Designing a minibinder against a bacterial IS66 family transposase

Target sequence: RTACWFHARHRFVDAYISDHRVRVIILMMNYLFQIERESKIRKHTAKQRRRFRLEYSASIVGKLMKLLKKIKLDSSYGAMVQRAVNYVLDDEKAFKVFLQDGRVEMHNNAVERMFRHLAMGRRNWMHTGSHLGAENIAFMFSLFESCKLNDINFGDYIEDILTRLMEGEQDFMSLIPCNYNSNKKVNVKAA

Starting binder: MELSLVDELFVELLFKMAKKVLNSPDKEELLAKVREIGEKLDESKSDEEIEEKIIEFVKLVFG

The predicted pose of the binder on its target:
């Protein structure tokens, strides 16, 4: 029985409406689908697909599962998020099978056609080089969204934290959006 | 309170940014460009526009 990554992603898209913190999960899943699309464009054999998945997708899947396990233990995430997390973790082994067998599809053909339509307008991050660049894009997207959720102007935020980093700031936890405080800079926006 | 994995990933991103910006040959120019991209991100109305500016930011900072 094959796991359906598209249905998993859809559950997180629904949960995103109520909790924007899950955007990084959606972006990581999008990267996995883009790796599959790139493998198809390159016309990989099953053996080449497996090798390609191990090179590019395995680390993303590992980080994703680790993230989902931490979310499962965090009661601040609501029921929609927890149901989406459990959908994946209850069948974690099945979701990982595609990494070991290049013949296994991440989703059925009908779902693949639907995802193809959803992905048509997106930039192929594989053009920018490595999945390291793609991870940075995904996490920067999530950082921007976290600023929006905390009512932080991103332009002011990013200039301030880069300035602090250039000055040698080492307390990175104080700089993440949920902990961010502009009190080290005189930036009074309270009118 | 426990540090979430999402917070750990943000900390890792900030650490990578610190390494890059400390080695920048023109920090004032980097900050000016980053501020411009950030202002455009705050004005952006679509996910596609936001993604384009995020890619630009990542190229600017991480090269």
């Amino acid at each position: 029985r094959t796991a359906c990554w598209f249905h998993a992603r859809h559950r997180f898209v629904d949960a995103y409406i109520s909790d924007h913190r899950v955007r990084v999960i959606i972006l990581m899943m999008n990267y996995l689908f883009q790796i599959e699309r790139e493998s198809k464009i390159r016309k990989h054999t099953a053996k080449q697909r497996r090798r390609f998945r191990l090179e590019y997708s395995a680390s993303i899947v590992g980080k994703l599962m680790k993230l989902l396990k931490k979310i499962k233990l965090d009661s601040s995430y609501g029921a929609m998020v927890q149901r989406a997390v459990n959908y994946v973790l209850d069948d974690e082994k099945a979701f990982k099978v595609f990494l070991q067998d290049g013949r296994v599809e991440m989703h059925n053909n009908a779902v693949e056609r639907m995802f193809r339509h959803l992905a048509m307008g997106r930039r192929n991050w594989m053009h920018t080089g490595s999945h390291l660049g793609a991870e940075n894009i995904a996490f920067m997207f999530s950082l921007f969204e976290s600023c929006k959720l905390n009512d932080i102007n991103f332009g002011d935020y990013i200039e301030d934290i880069l300035t602090r980093l250039m000055e040698g700031e080492q307390d990175f936890m104080s700089l993440i959006p949920c902990n961010y405080n502009s009190n080290k800079k005189v930036n009074v926006k309270a009118a | 309170m426990e540090l979430s994995l999402v917070d750990e990933l943000f900390v890792e991103l900030l650490f990578k940014m610190a390494k890059k910006v400390l080695n920048s040959p023109d920090k004032e120019e980097l900050l000016a460009k980053v501020r411009e991209i950030g202002e455009k991100l705050d004005e952006s109305k679509s996910d596609e526009e936001i993604e384009e500016k995020i890619i630009e930011f990542v190229k600017l900072v991480f090269g």

All structures and binding changes here are computed predictions, not measurements.

Step 1. Q: In the starting binder, our baseline, Leu9 in helix 1 rests on target Phe139, while Gly38 in helix 2 grazes target Phe154 and Gly155. Does L9Q/G38A enhance binding? A: No, predicted binding falls, so the baseline stays. Ala38 reaches target Phe154, but the binder shifts and Gln9 finds no lasting partner. Losing a hydrophobic contact may contribute, though either swap could be responsible.

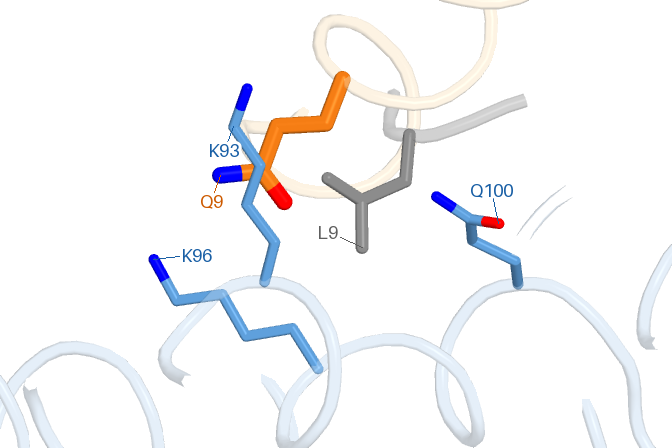
L9Q near target Lys93, Lys96 and Gln100, with the old binder overlaid on the new pose (old side chain gray, new orange, target blue). Here and below, any dashes link polar atoms that lie close in one sampled model; a bond that most other predictions lack is treated as absent in the text.

Step 2. Q: Binder Leu14 in helix 1 touches target Phe172 and Leu175. In helix 3, Ile55 touches target Ile137, and Val58 meets target Asn136, Ile137 and Met140. Is L14F/I55K/V58F favourable for binding? A: No, it is predicted to be unfavourable and is dropped. Phe14 moves to target Phe139, Leu143, Ile158, Ile161 and Leu165, while Lys55 and Phe58 keep the old partners. Added charge and bulk against target Ile137 may fit poorly.

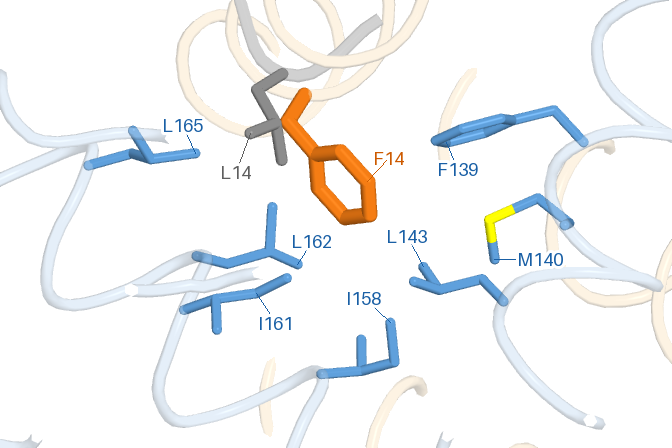
L14F among target Phe139, Leu143, Ile158, Ile161 and Leu165, with the old binder overlaid.

Step 3. Q: Binder Phe57 in helix 3 lies against target Met140 and Ile158. In which direction does F57L push binding? A: Upward in the prediction, making this the new baseline. Leu57 keeps target Met140 and exchanges Ile158 for Phe154, while binder Ile54 gains target Phe144. A smaller hydrophobic side chain probably lets this helix settle more comfortably.

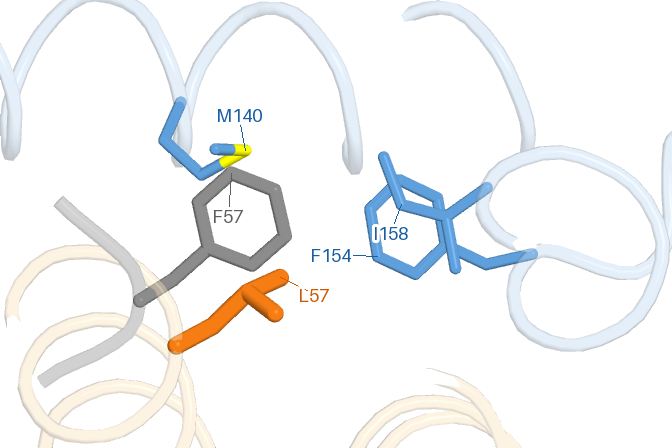
F57L beside target Met140, Phe154 and Ile158.

Step 4. Q: The binder's terminal Met1 has no stable contact, and Leu14 touches target Phe172 and Leu175. Does M1S/L14F weaken the interaction? A: No, the modelled interaction tightens, and both swaps join the baseline. Ser1 stays free, while Phe14 keeps both partners and adds target Leu143, Ile161 and Ile176. The ring plausibly fills this hydrophobic pocket better. Step 2's loss may therefore reflect its other swaps or its different baseline.

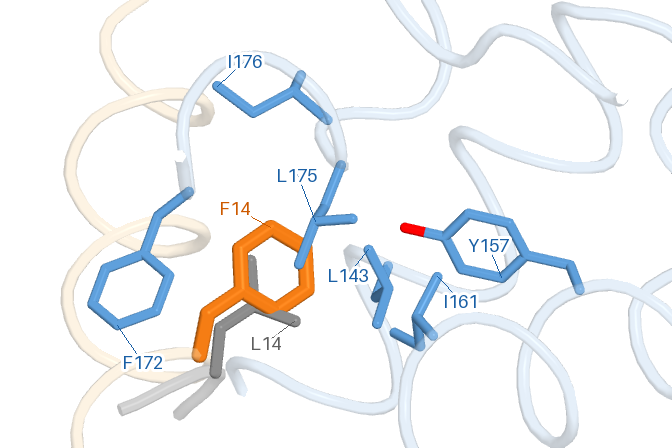
L14F among target Leu143, Tyr157, Ile161, Phe172, Leu175 and Ile176.

Step 5. Q: Binder Leu22 in helix 1 covers target Met166, and Val34 in helix 2 sits on target Ile158 and Leu162. Does L22N/V34E enhance binding? A: No, predicted binding drops sharply, and the pair is rejected. Both new residues hydrogen-bond to target backbone, but Asn22 gives up target Met166, and Glu34 brings a negative charge close to target Glu159. Repulsion and polar groups on a greasy surface likely outweigh those bonds.

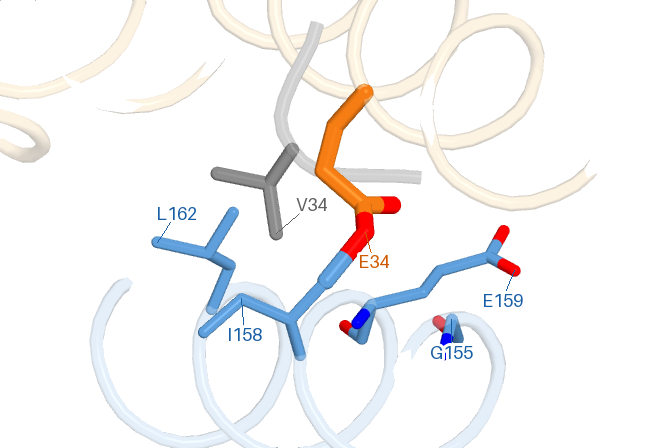
V34E beside target Gly155, Ile158, Glu159 and Leu162.

Step 6. Q: Binder Leu5 in helix 1 and Glu48 in helix 3 lack steady partners, while Gly38 skims target Phe154, Gly155 and Ile158. Is L5A/G38R/E48L a favourable change? A: No, it is computed to be unfavourable, and the baseline holds. Arg38 forms salt bridges with target Asp156 and Glu159, Ala5 meets target Lys70, Ile71 and Asp74, and Leu48 brushes target Gly121. However, the binder shifts, and its Leu9, Leu13 and Leu31 lose hydrophobic contacts. As in step 1, enlarging Gly38 may disturb a close approach.

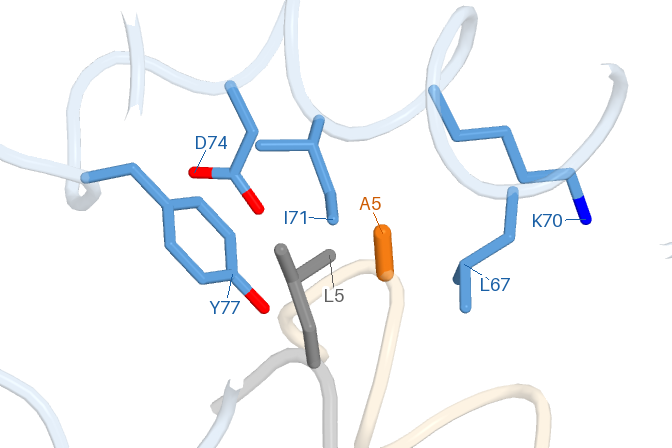
L5A near target Leu67, Lys70, Ile71, Asp74 and Tyr77.

Step 7. Q: Leu3, in the binder's opening loop, touches target Met173, and Val58 meets target Asn136, Ile137 and Met140. Which way does L3P/V58A move binding? A: Downward, by prediction, so neither swap is kept. Pro3 loses its partner, and Ala58 no longer reaches target Met140. Alanine may be too short here, although the pair leaves the cause uncertain.

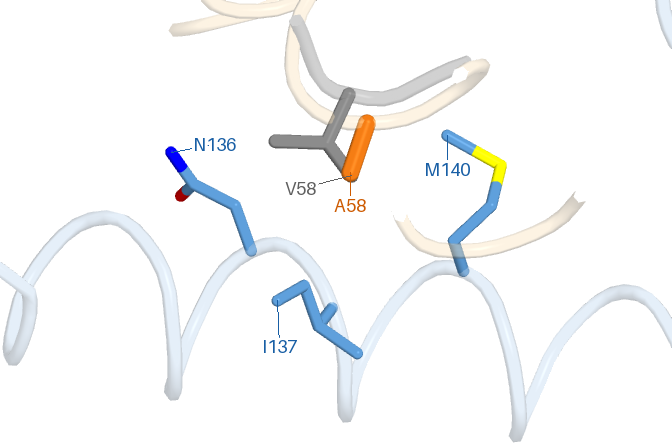
V58A beside target Asn136, Ile137 and Met140, with the old binder overlaid.

Step 8. Q: Binder Phe15 in helix 1 leans on target Phe172. Does F15L weaken the interaction? A: No, the predicted interaction is essentially unaffected, and the baseline retains Phe15. Leu15 touches the same target ring, suggesting that this contact does not need an aromatic partner.

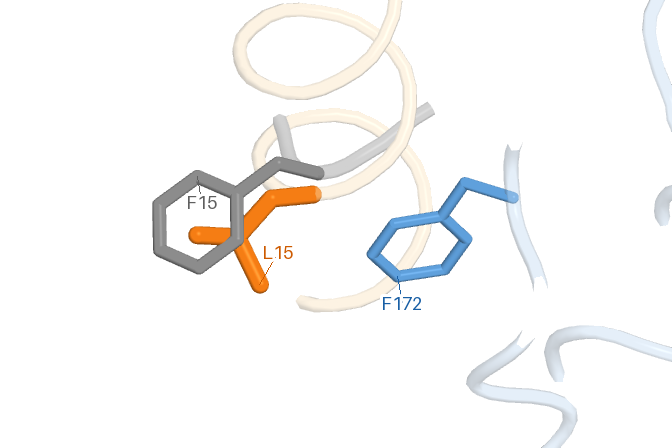
F15L beside target Phe172, with the old binder overlaid.

Step 9. Q: Binder Glu28 in helix 2 has no regular partner, and Phe62 at the end of helix 3 rests on target Asn136. Does E28W/F62N enhance binding? A: No, modelled binding decreases, and the variant is set aside. Trp28 finds nothing to hold, Asn62 still touches target Asn136, and binder Leu30 loses target Met166. A small polar residue may cover position 62's site less well, but the contacts explain little.

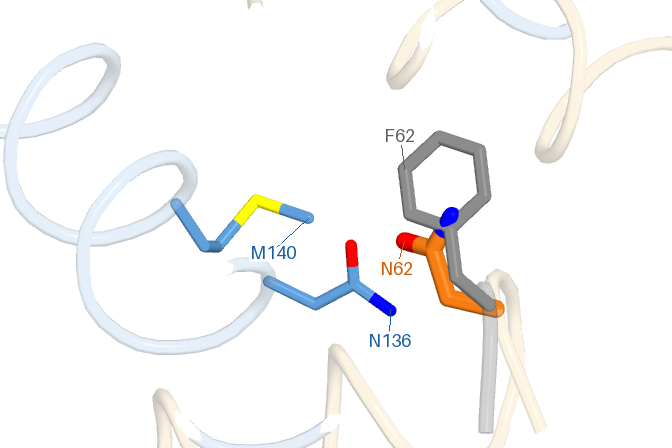
F62N near target Asn136 and Met140.

Step 10. Q: Binder Lys59 in helix 3 only brushes target His127. Is K59E favourable for binding? A: It is predicted to be neutral and is not adopted. Glu59 makes no lasting contact, so this position is probably too peripheral for its charge to matter.

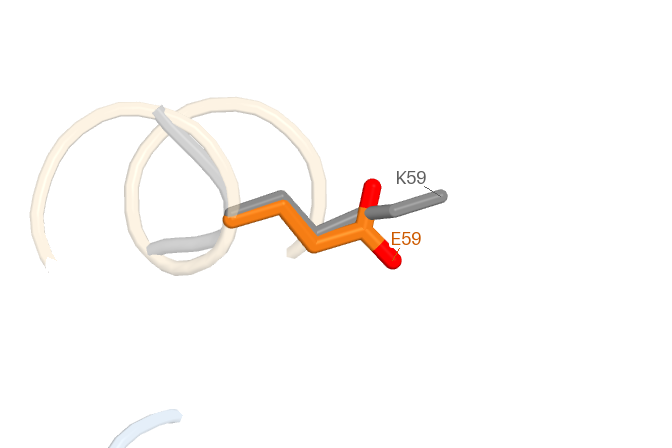
K59E with the old binder overlaid and no target residue close enough to draw.

Step 11. Q: Binder Leu31 in helix 2 contacts target Leu162 and Met166, while Phe62 touches target Asn136. In which direction does L31V/F62K push binding? A: Steeply downward in the model, so the baseline stands. Both positions keep their partners, and binder Leu30 again loses target Met166, which hardly explains so large a fall. Shorter valine may pack loosely, or position 62 may prefer a nonpolar residue, as step 9 hints.

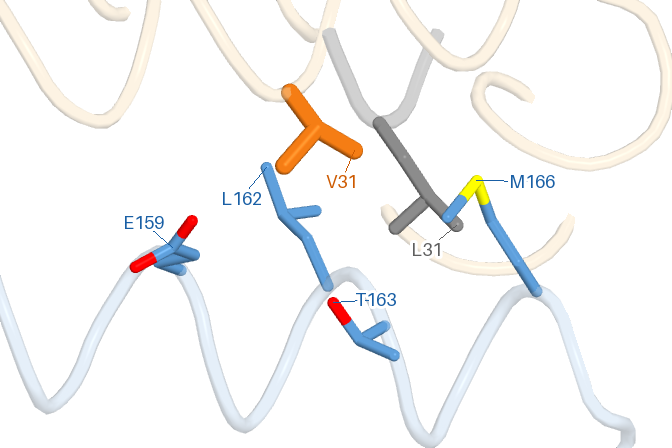
L31V beside target Glu159, Leu162, Thr163 and Met166.

Step 12. Q: Binder Leu3 touches target Met173. In helix 1, Leu13 contacts target Phe139, Met140 and Leu143, while Lys16 forms a salt bridge with target Glu135 and a hydrogen bond with target Asn136. Does L3P/L13G/K16R weaken the interaction? A: No, it is predicted to tighten, and all three swaps enter the baseline. Pro3 is free and Gly13 just grazes target Phe139, but Arg16 keeps both polar links and also packs against target Glu135. Binder Phe10, Phe14 and Met17 now reach target Phe139. Removing Leu13 may make room, though those contacts also appear in step 7, so no swap earns sole credit.

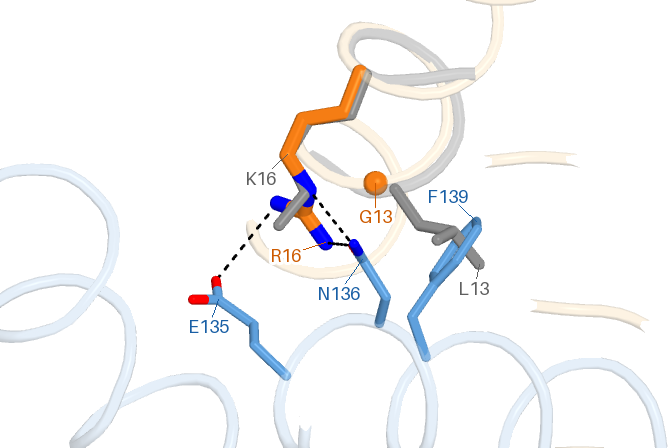
K16R and L13G near target Glu135, Asn136 and Phe139, with the old binder overlaid.

Step 13. Q: In binder helix 1, Asp7 touches target Met173 and Ile176, while Glu8 has no firm contact. Ile54 in helix 3 sits among target Met140, Phe141 and Phe144. Does D7W/E8Y/I54Y enhance binding? A: No, computed binding is greatly reduced, and the swaps are discarded. Trp7 keeps its partners and Tyr8 gains none, but Tyr54 retains only target Phe141. Binder Asp42 also loses packing on target Asn153 and Phe154, and its hydrogen bond to the latter's backbone. Tyrosine may be too bulky for this site.

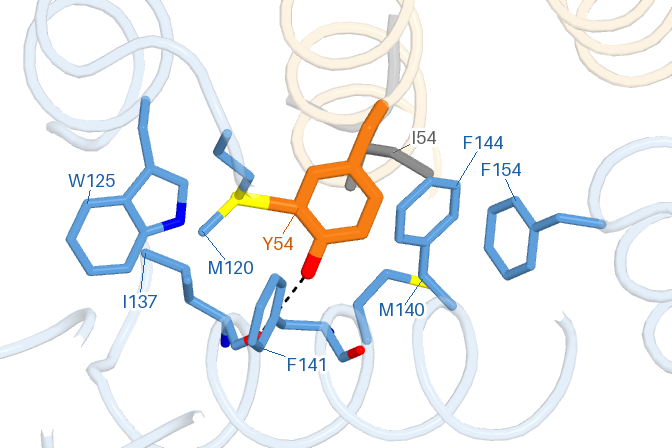
I54Y near target Ile137, Met140, Phe141, Phe144 and Phe154, with the old binder overlaid.

Step 14. Q: Binder Gly13 grazes target Phe139, and Ile54 contacts target Met140, Phe141 and Phe144. Is G13W/I54M a favourable change? A: No, the prediction is unfavourable, leaving the baseline unchanged. Trp13 reaches target Glu135, Asn136 and Phe139, and Met54 keeps the same partners, but binder Ala18, Val21 and Ile55 each lose a contact. Tryptophan may wedge the helix away, or flexible methionine may fit less snugly than isoleucine.

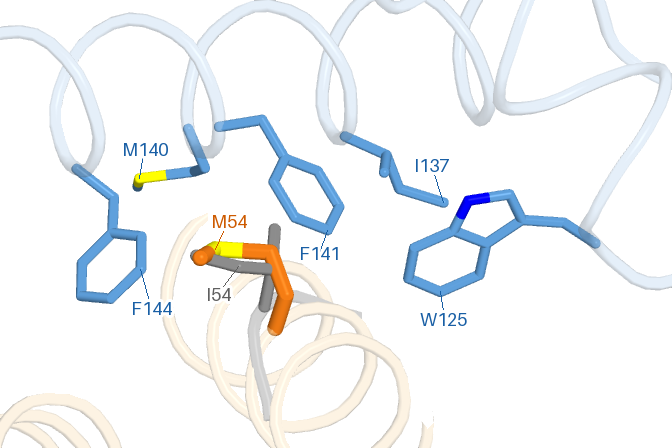
I54M near target Trp125, Ile137, Met140, Phe141 and Phe144, with the old binder overlaid.

Step 15. Q: Binder Asp7 touches target Met173 and Ile176, while Phe62 now meets target Asn136 and Phe139. Which way does D7E/F62M push binding? A: Nowhere; predicted binding stays about level, and the baseline remains. Glu7 preserves its contacts, and Met62 adds target Met140 to the existing ones. Both swaps broadly conserve the chemistry, which probably explains the tolerance.

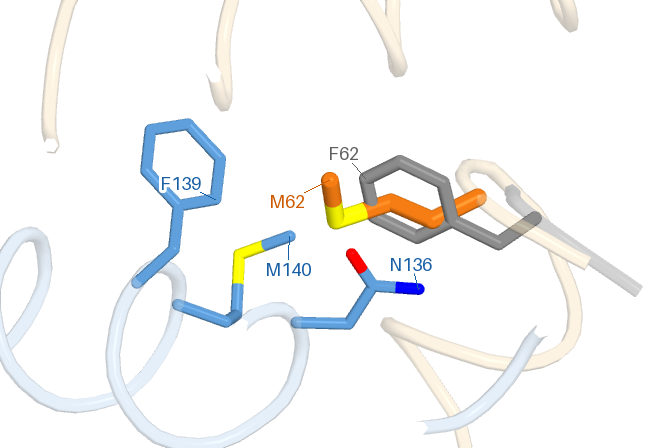
D7E/F62M seen at position 62, beside target Asn136, Phe139 and Met140, with the old binder overlaid.

The best design is the step 12 baseline, carrying M1S/L3P/L13G/L14F/K16R/F57L. It is predicted to bind far better than the start, with a confidently modelled interface.

Final binder: SEPSLVDELFVEGFFRMAKKVLNSPDKEELLAKVREIGEKLDESKSDEEIEEKIIELVKLVFG

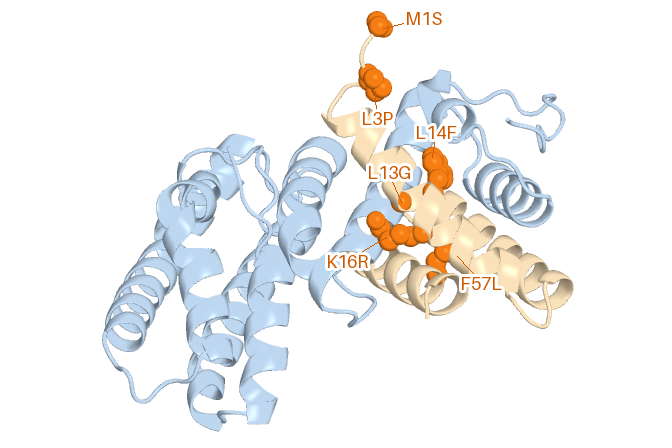
The final complex, with the target pale blue, the binder pale orange and side chains that differ from the start as orange spheres.

The predictions favour well-fitted hydrophobic packing from all three binder helices. Helix 1 offers Phe10, Phe14 and Met17 around target Phe139, with the ring at 14 extending to target Leu143, Ile161 and Phe172. Helix 2 places Leu31 and Val34 over target Ile158, Leu162 and Met166. Helix 3 suits medium aliphatic residues, with Ile54, Leu57 and Val58 around target Met140, followed by a sizeable nonpolar residue at 62. The best design's polar links join binder Arg16 to target Glu135 and Asn136, binder Arg35 to target Glu159, and binder Asp42 to target Asn153 and the adjacent backbone.

The predictions also favour keeping binder positions 13 and 38 small, and avoiding an acid at 34, aromatic bulk at 54 or 58, and polar residues at 22 or 62. Those cautions come from combined swaps, so each is less certain than the predicted preference for leucine over phenylalanine at 57.